A nanobody against a DUF1801 domain-containing protein

A phenylalanine on one of the target's helices was the most distinctive residue of this site, an aromatic ring among mostly small or polar neighbors. The target was a DUF1801 domain-containing protein from the Bacteroidota/Chlorobiota group, possibly just one domain of it, and the binder was a nanobody of 114 residues. None of these binders was made or assayed, so every structure and outcome here was computed rather than measured.

The target sequence was: MTILDQYLKTIPASHHELVQFLDSVITGAAPMLTSSLKWSNLTYGASKNACAIVTHKNHVNLQFFQGAHLNDPQSLLMGTGKDMRHIKYASVDEIDAEYVAILLHQAISR

The starting nanobody was: QVQLVESGGGLVQVGGSLRLSCVVSGSVFRMPIMGWYRQAPGKRREMVADIFRSGYTFYAGSVKGRFTISRDNAKKTSYLQMNNVKPEDTGVYYCRLVDFPHYWGQGTQVTVSS

Modelled complex:
Amino acid sequence: MTILDQYLKTIPASHHELVQFLDSVITGAAPMLTSSLKWSNLTYGASKNACAIVTHKNHVNLQFFQGAHLNDPQSLLMGTGKDMRHIKYASVDEIDAEYVAILLHQAISR
Amino acid sequence: QVQLVESGGGLVQVGGSLRLSCVVSGSVFRMPIMGWYRQAPGKRREMVADIFRSGYTFYAGSVKGRFTISRDNAKKTSYLQMNNVKPEDTGVYYCRLVDFPHYWGQGTQVTVSS
Repeated sequence: MTILDQYLKTIPASHHELVQFLDSVITGAAPMLTSSLKWSNLTYGASKNACAIVTHKNHVNLQFFQGAHLNDPQSLLMGTGKDMRHIKYASVDEIDAEYVAILLHQAISR
Repeated sequence: QVQLVESGGGLVQVGGSLRLSCVVSGSVFRMPIMGWYRQAPGKRREMVADIFRSGYTFYAGSVKGRFTISRDNAKKTSYLQMNNVKPEDTGVYYCRLVDFPHYWGQGTQVTVSS
């Protein structure tokens, strides 16, 4: 049983397709990252945490731990913390896989 | 059922050129990223090039300036133009589709001879 499978068991079925597609994009664009469950979130990292999938009742966030330092020309990153930012998704159709990969490549190069 | 079929592999002389093609068949979601990986004997499979649906490209440093990836979205096809090939380019080249889920081709052999 994969880490993704374990995470899916902890979240509403209505978000499974969305989370599965985000995982596919992350692991496809950044295969050097490994996944784990940290703070009950699906977290991806190498020497440092890069991003995490955070599931809420009505939406799913893609969280970037160093999001404040990424170039974000489409202004999709939200949040007011020192470093952490996120993108909010309500459906699979909102996921721009290319943009996620571009942000993620910046995150892993820091 | 989704299938990725590579073609164009074979023997090529050092400094020569070869063009690989990959056709995707079956029902796919969005095809956001198509790419090529390669594996030499006894080595790990490594990324060669990725191309996004928009045409944005990303290359491994070892092939930048020599290889060009392109795609035809209407034909669900990617191409890898390999120019000025070197002996270290020898290996099995795998087509890849990042979608839901990820898909891989069966691989095509490229052998660079002196």

Residues are numbered sequentially along each chain, without an antibody numbering scheme. The phenylalanine was the target's F21, and the binder's CDR1 leaned on it. CDR3 lay along the same helix, around target S24 and G28, while CDR2 faced another helix, around target E98 and A101. A script chose the substitutions, and each variant was compared with its parent, the best design up to that point.

We begin with F52->N, in CDR2, where the binder's phenylalanine had packed on target E98 and A101. For this variant, the predicted binding affinity declined sharply. The complex could not be modelled with confidence, so there were no new contacts to read. A small polar amide probably could not cover the surface that the ring had covered.

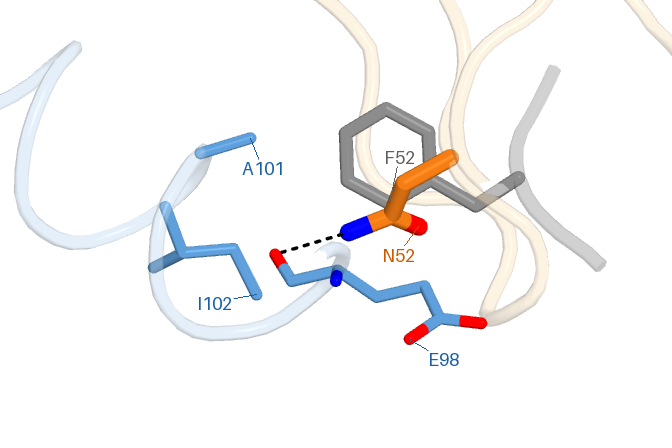
F52->N beside target E98, A101 and I102, with the old side chain in gray, the new one in orange and the target's residues in blue. The close-ups each come from a single predicted structure, whose polar contacts are dashed; some don't hold up in repeat predictions, and the text doesn't count them.

Next came R30->M/F52->L/R96->K. Binder R30, in CDR1, had made a salt bridge with target D93 and hydrogen bonds to the backbone of V92, D93 and I95. F52 had rested on target E98 and A101, and R96, in CDR3, had packed on target G28 and bonded to its backbone. Here was the computed call for the trio: binding was down. No reliable pose emerged. Both guanidinium groups and an aromatic ring went at once, so the loss could not be assigned to any one of them.

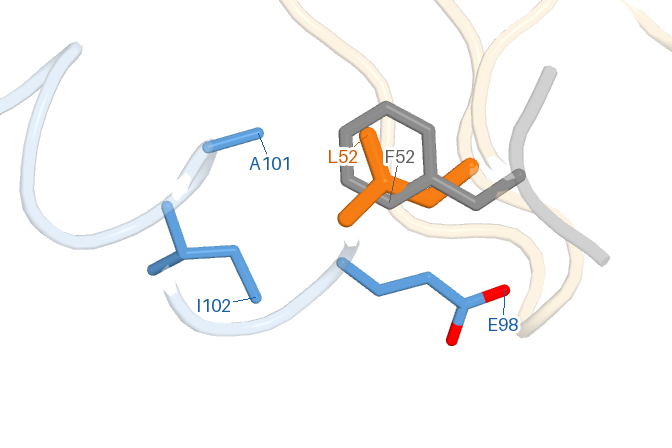
F52->L with target E98, A101 and I102.

H102->S changed a CDR3 histidine that had hydrogen bonded to target S24, both side chain and backbone, and packed on S24 and T27. Taken on its own, H102->S appeared to disfavor binding in the model. The variant's placement was uncertain. Serine can form hydrogen bonds, but it was probably too short to do the ring's work.

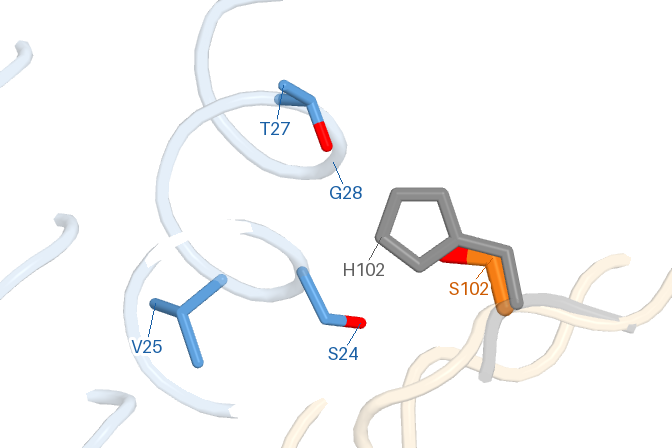
H102->S, laid onto the parent's pose, with target S24, V25, T27 and G28.

H102->K put a longer side chain in place of the same histidine against target S24 and T27. With H102->K, the predicted association of binder and target seemed to deteriorate. Again there was no trustworthy pose. Since neither a short nor a long polar residue served, the likely asset was the imidazole itself, which combines a flat packing face with well-directed hydrogen bonds.

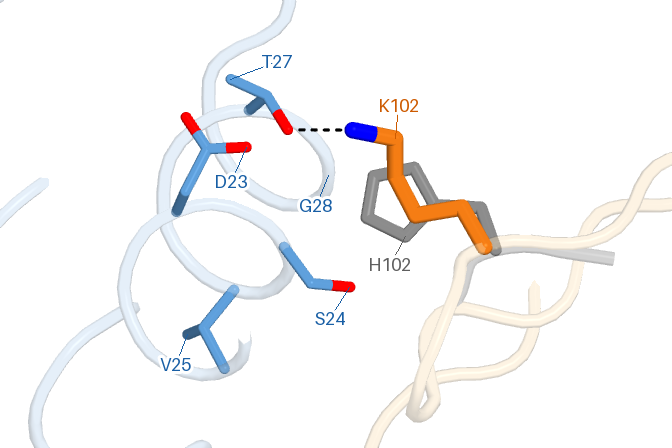
H102->K with target D23, S24, V25, T27 and G28.

F52->Y added a hydroxyl to the binder ring that sat on target E98 and A101. With F52->Y introduced, the predicted affinity for the target rose. The tyrosine kept those contacts and also reached target A97. Binder Y56 gained a hydrogen bond to target H105, while R30 lost its bonds to the backbone of target V92 and I95. A slightly longer aromatic side chain may have seated CDR2 better on its helix. This variant became the parent.

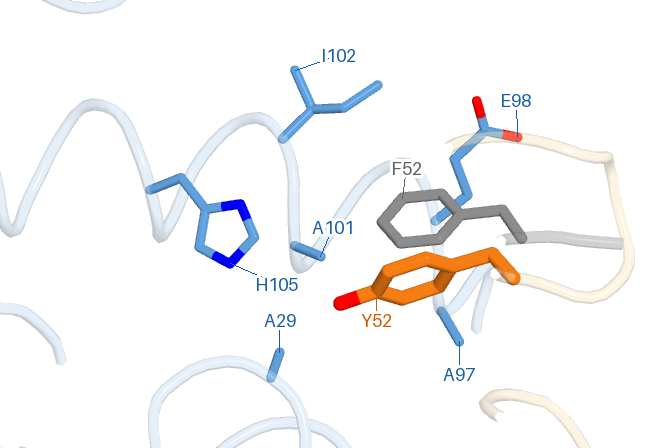
F52->Y with target A29, A97, E98, A101, I102 and H105.

Y56->R replaced the CDR2 tyrosine that packed on target E98 and I102 and bonded to H105. Once Y56->R was introduced, the nanobody became a weaker binder by prediction. Arginine still packed on E98 and I102, but the bond to H105 was gone, and no salt bridge with E98 appeared. A rigid ring presenting a hydroxyl seemed to suit this spot better than a flexible cation.

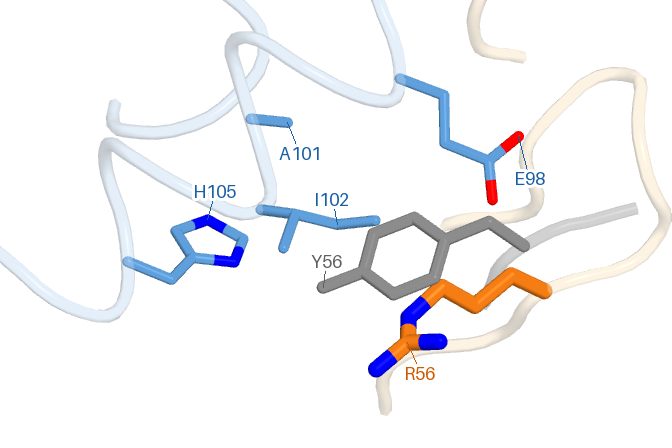
Y56->R with target E98, A101, I102 and H105.

S54->R changed a CDR2 serine that had hydrogen bonded to target E98. For the S54->R variant, the computed binding affinity improved greatly. The arginine formed a salt bridge with target D96, packed on E98 and made a backbone hydrogen bond with it. Binder Y56 also settled onto target A101. A long, positive side chain could reach across this acidic patch, which plausibly explained the gain. R54 was carried forward.

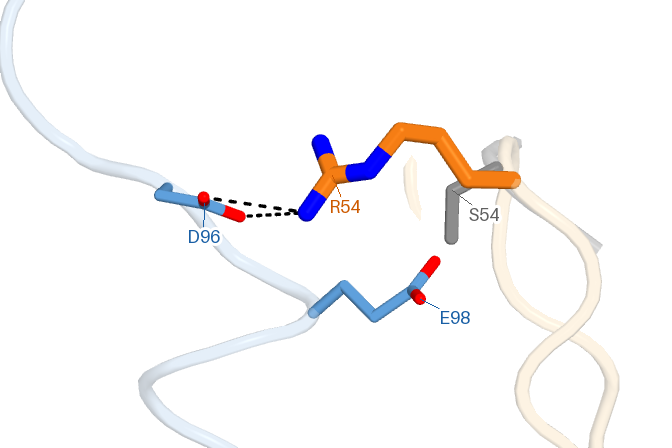
S54->R with target D96 and E98.

Then came Y52->K/R96->H/V98->S. Binder Y52 had covered target A97, E98 and A101, while R96 and V98 in CDR3 had both packed on target G28, with R96 also bonding to its backbone. The predicted call for this set was that binding was far down. No dependable complex was obtained. Losing the ring at 52 may have contributed, but the CDR3 substitutions could have mattered as much.

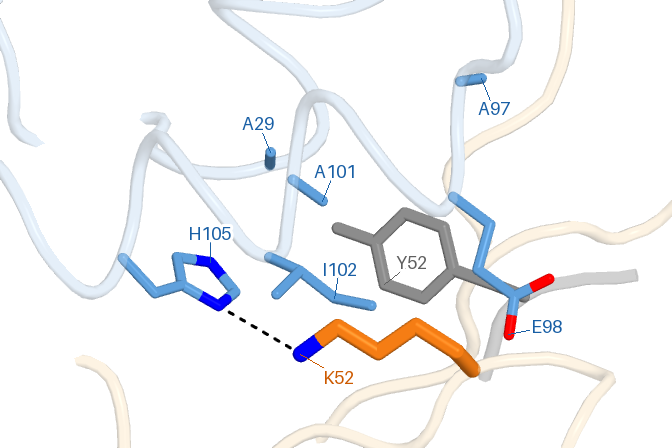
Y52->K with target A29, A97, E98, A101, I102 and H105.

Y52->V changed only that binder tyrosine over target A97, E98 and A101. By itself, Y52->V appeared to disfavor modelled binding strongly. The nanobody found no convincing placement. Valine is hydrophobic yet fared poorly, as polar asparagine had, which suggested that the position needed the reach and broad face of a ring.

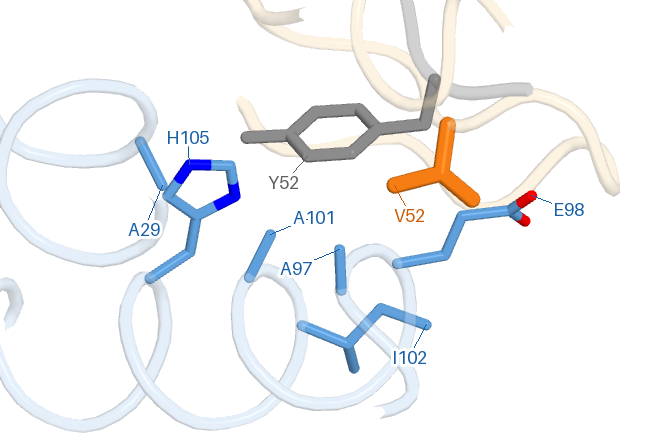
Y52->V with target A29, A97, E98, A101, I102 and H105.

I33->T/R53->Y/V98->T touched every CDR. Binder I33 had packed on target A29, R53 had only grazed target E98, and V98 had packed on target G28. With these substitutions, the predicted association seemed to deteriorate badly. The pose was unresolved. The threonines put hydroxyls against small nonpolar target residues, which may have been costly, though the tyrosine's share was unknown.

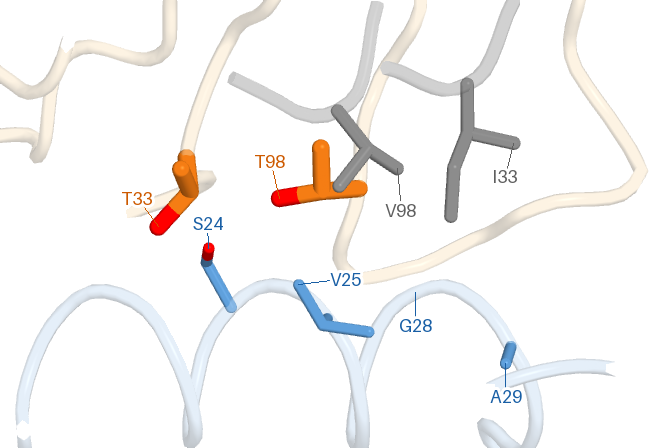
V98->T and I33->T with target S24, V25, G28 and A29.

The next variant was Y56->K/F58->Y/R96->D. Binder Y56 had packed on target E98, A101, I102 and H105 and bonded to H105. F58, also in CDR2, had packed on that histidine, and R96 had held the backbone of target G28. With the set introduced, the computed affinity fell steeply. No pose was credible enough to interpret. A cation at 56 had already fared poorly, and aspartate cannot donate a hydrogen bond to a backbone carbonyl as arginine can, but these effects were not separated.

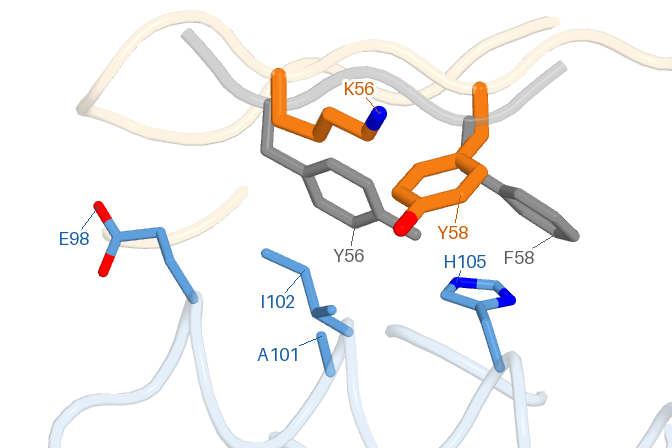
Y56->K and F58->Y with target E98, A101, I102 and H105.

D99->T altered a CDR3 residue whose backbone had hydrogen bonded to target S24. Once D99->T was in place, the nanobody was expected to be a weaker binder. The threonine only brushed target F21 and S24, and the bond was lost. Because that bond had come from the main chain, the aspartate may have helped by shaping the loop.

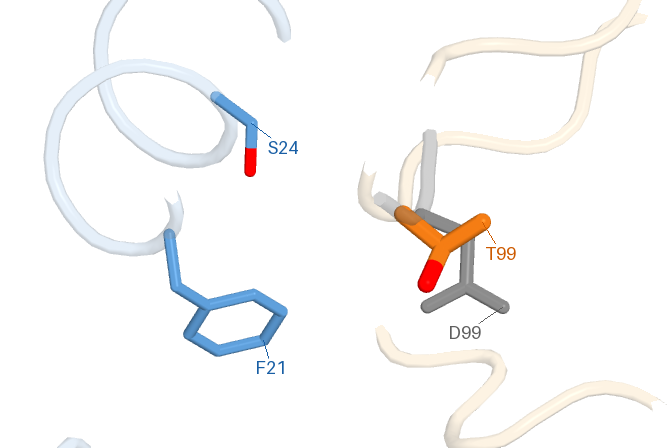
D99->T with target F21 and S24.

F58->Y was then tried alone, at the binder ring that packed on target H105. For this variant, the predicted affinity improved. The tyrosine packed on H105 just as phenylalanine had, so the contacts did not explain the gain. It did suggest that the earlier trio containing it had suffered from its other substitutions. Y58 joined the parent.

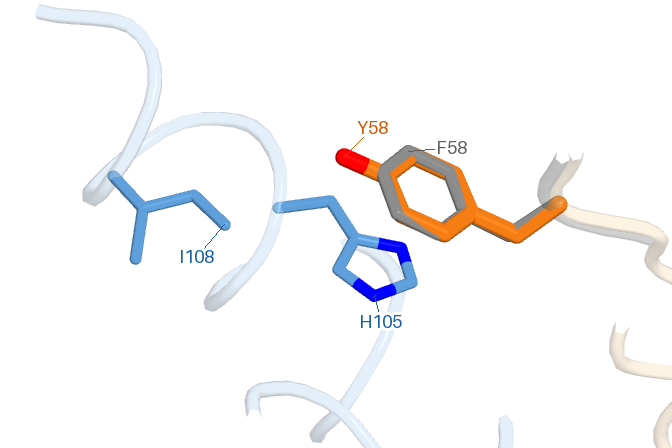
F58->Y with target H105 and I108.

In F29->Y/R53->Q/P101->Y, binder F29 of CDR1 had packed on target F21 and V92, R53 had skimmed target E98, and P101 of CDR3 had made no lasting contact. The call from the model was that binding was up. Y29 kept the same partners, Q53 still only skimmed E98, and Y101 lightly touched target Q20 and S24. Elsewhere, binder R30 regained its bond to the backbone of target I95 but lost its salt bridge with D93, and R54 added a salt bridge with target E98. Binder V98 shifted from target G28 to S24, and F100 stopped packing on target Q20. The gain may have come from this general resettling, and no single substitution could be credited. All three were kept.

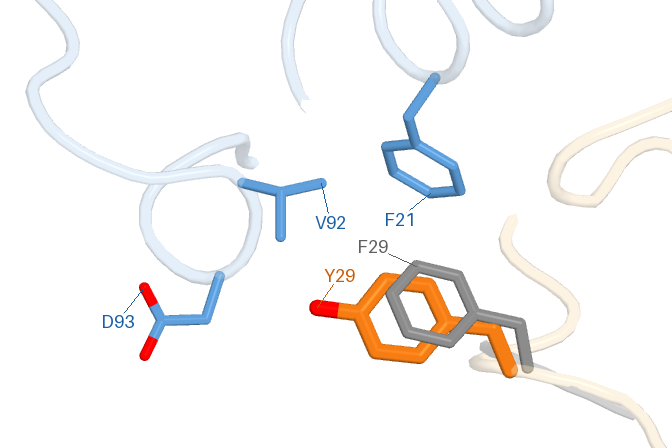
F29->Y with target F21, V92 and D93.

R96->P/V98->Y/F100->A lay wholly within CDR3. Binder R96 had gripped target G28, V98 had packed on target S24, and F100 had packed on target E17, F21 and V92, with a backbone bond to Q20. Taken together, these substitutions appeared to disfavor predicted binding heavily. P96 and A100 made no consistent contact, and Y98 merely grazed target S24 and G28. In CDR1, Y29 came away from target F21 and V92, and R30 lost its bond to I95. The two loops probably supported each other around F21.

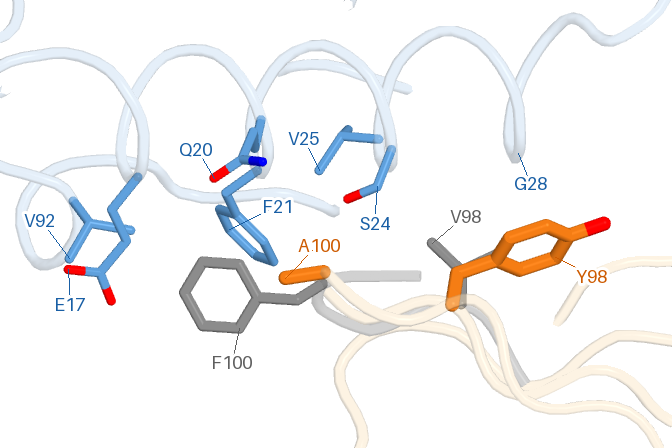
F100->A and V98->Y with target E17, Q20, F21, S24, V25, G28 and V92.

Y52->H/F100->G/Y101->H changed the binder ring on target A97, E98 and A101, the ring on target E17, F21 and V92, and the light contact with target Q20 and S24. With these in place, the modelled association seemed to deteriorate. H52 packed only on E98, G100 offered just a backbone bond to S24, and H101 remained marginal. Binder R30 gained packing on target V92 and a salt bridge with D93 but lost its bond to I95. Y29 again left target F21 and V92, as in the other variant lacking F100, hinting that F100 helped hold it there, though F100 was never changed alone.

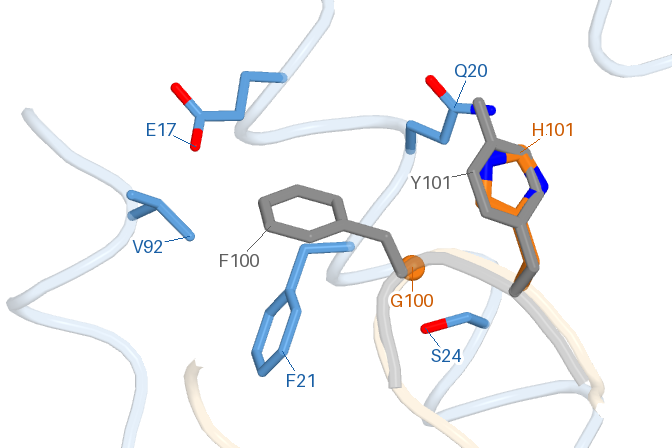
F100->G and Y101->H with target E17, Q20, F21, S24 and V92.

The best design overall therefore carried F29->Y/F52->Y/R53->Q/S54->R/F58->Y/P101->Y. It was predicted to bind far better than the starting nanobody, with a confidently modelled interface.

Its sequence was: QVQLVESGGGLVQVGGSLRLSCVVSGSVYRMPIMGWYRQAPGKRREMVADIYQRGYTYYAGSVKGRFTISRDNAKKTSYLQMNNVKPEDTGVYYCRLVDFYHYWGQGTQVTVSS

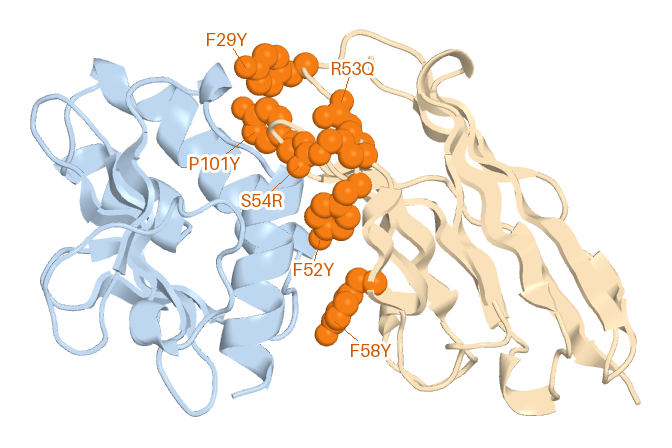
The whole final complex, with the target in pale blue, the binder in pale orange and the side chains that differ from the start as orange spheres.

So what did this target want? Along the helix from target A97 to H105, the predictions favored tyrosines at binder positions 52, 56 and 58. Beside the acidic target pair D96 and E98, they favored arginine at binder 54, the largest gain from a single substitution. Near target S24 and T27, they preferred histidine at binder 102 and aspartate at 99. On less direct evidence, from variants with several substitutions, they favored aromatic rings at binder 29 and 100 around target F21, arginines at 30 and 96 to bond to the target's backbone, and nonpolar side chains at 33 and 98. They argued against small or nonaromatic residues at binder 52, a positive charge in place of the ring at 56, serine or lysine at 102, threonine at 99, and stripping CDR3 of its large contacting side chains.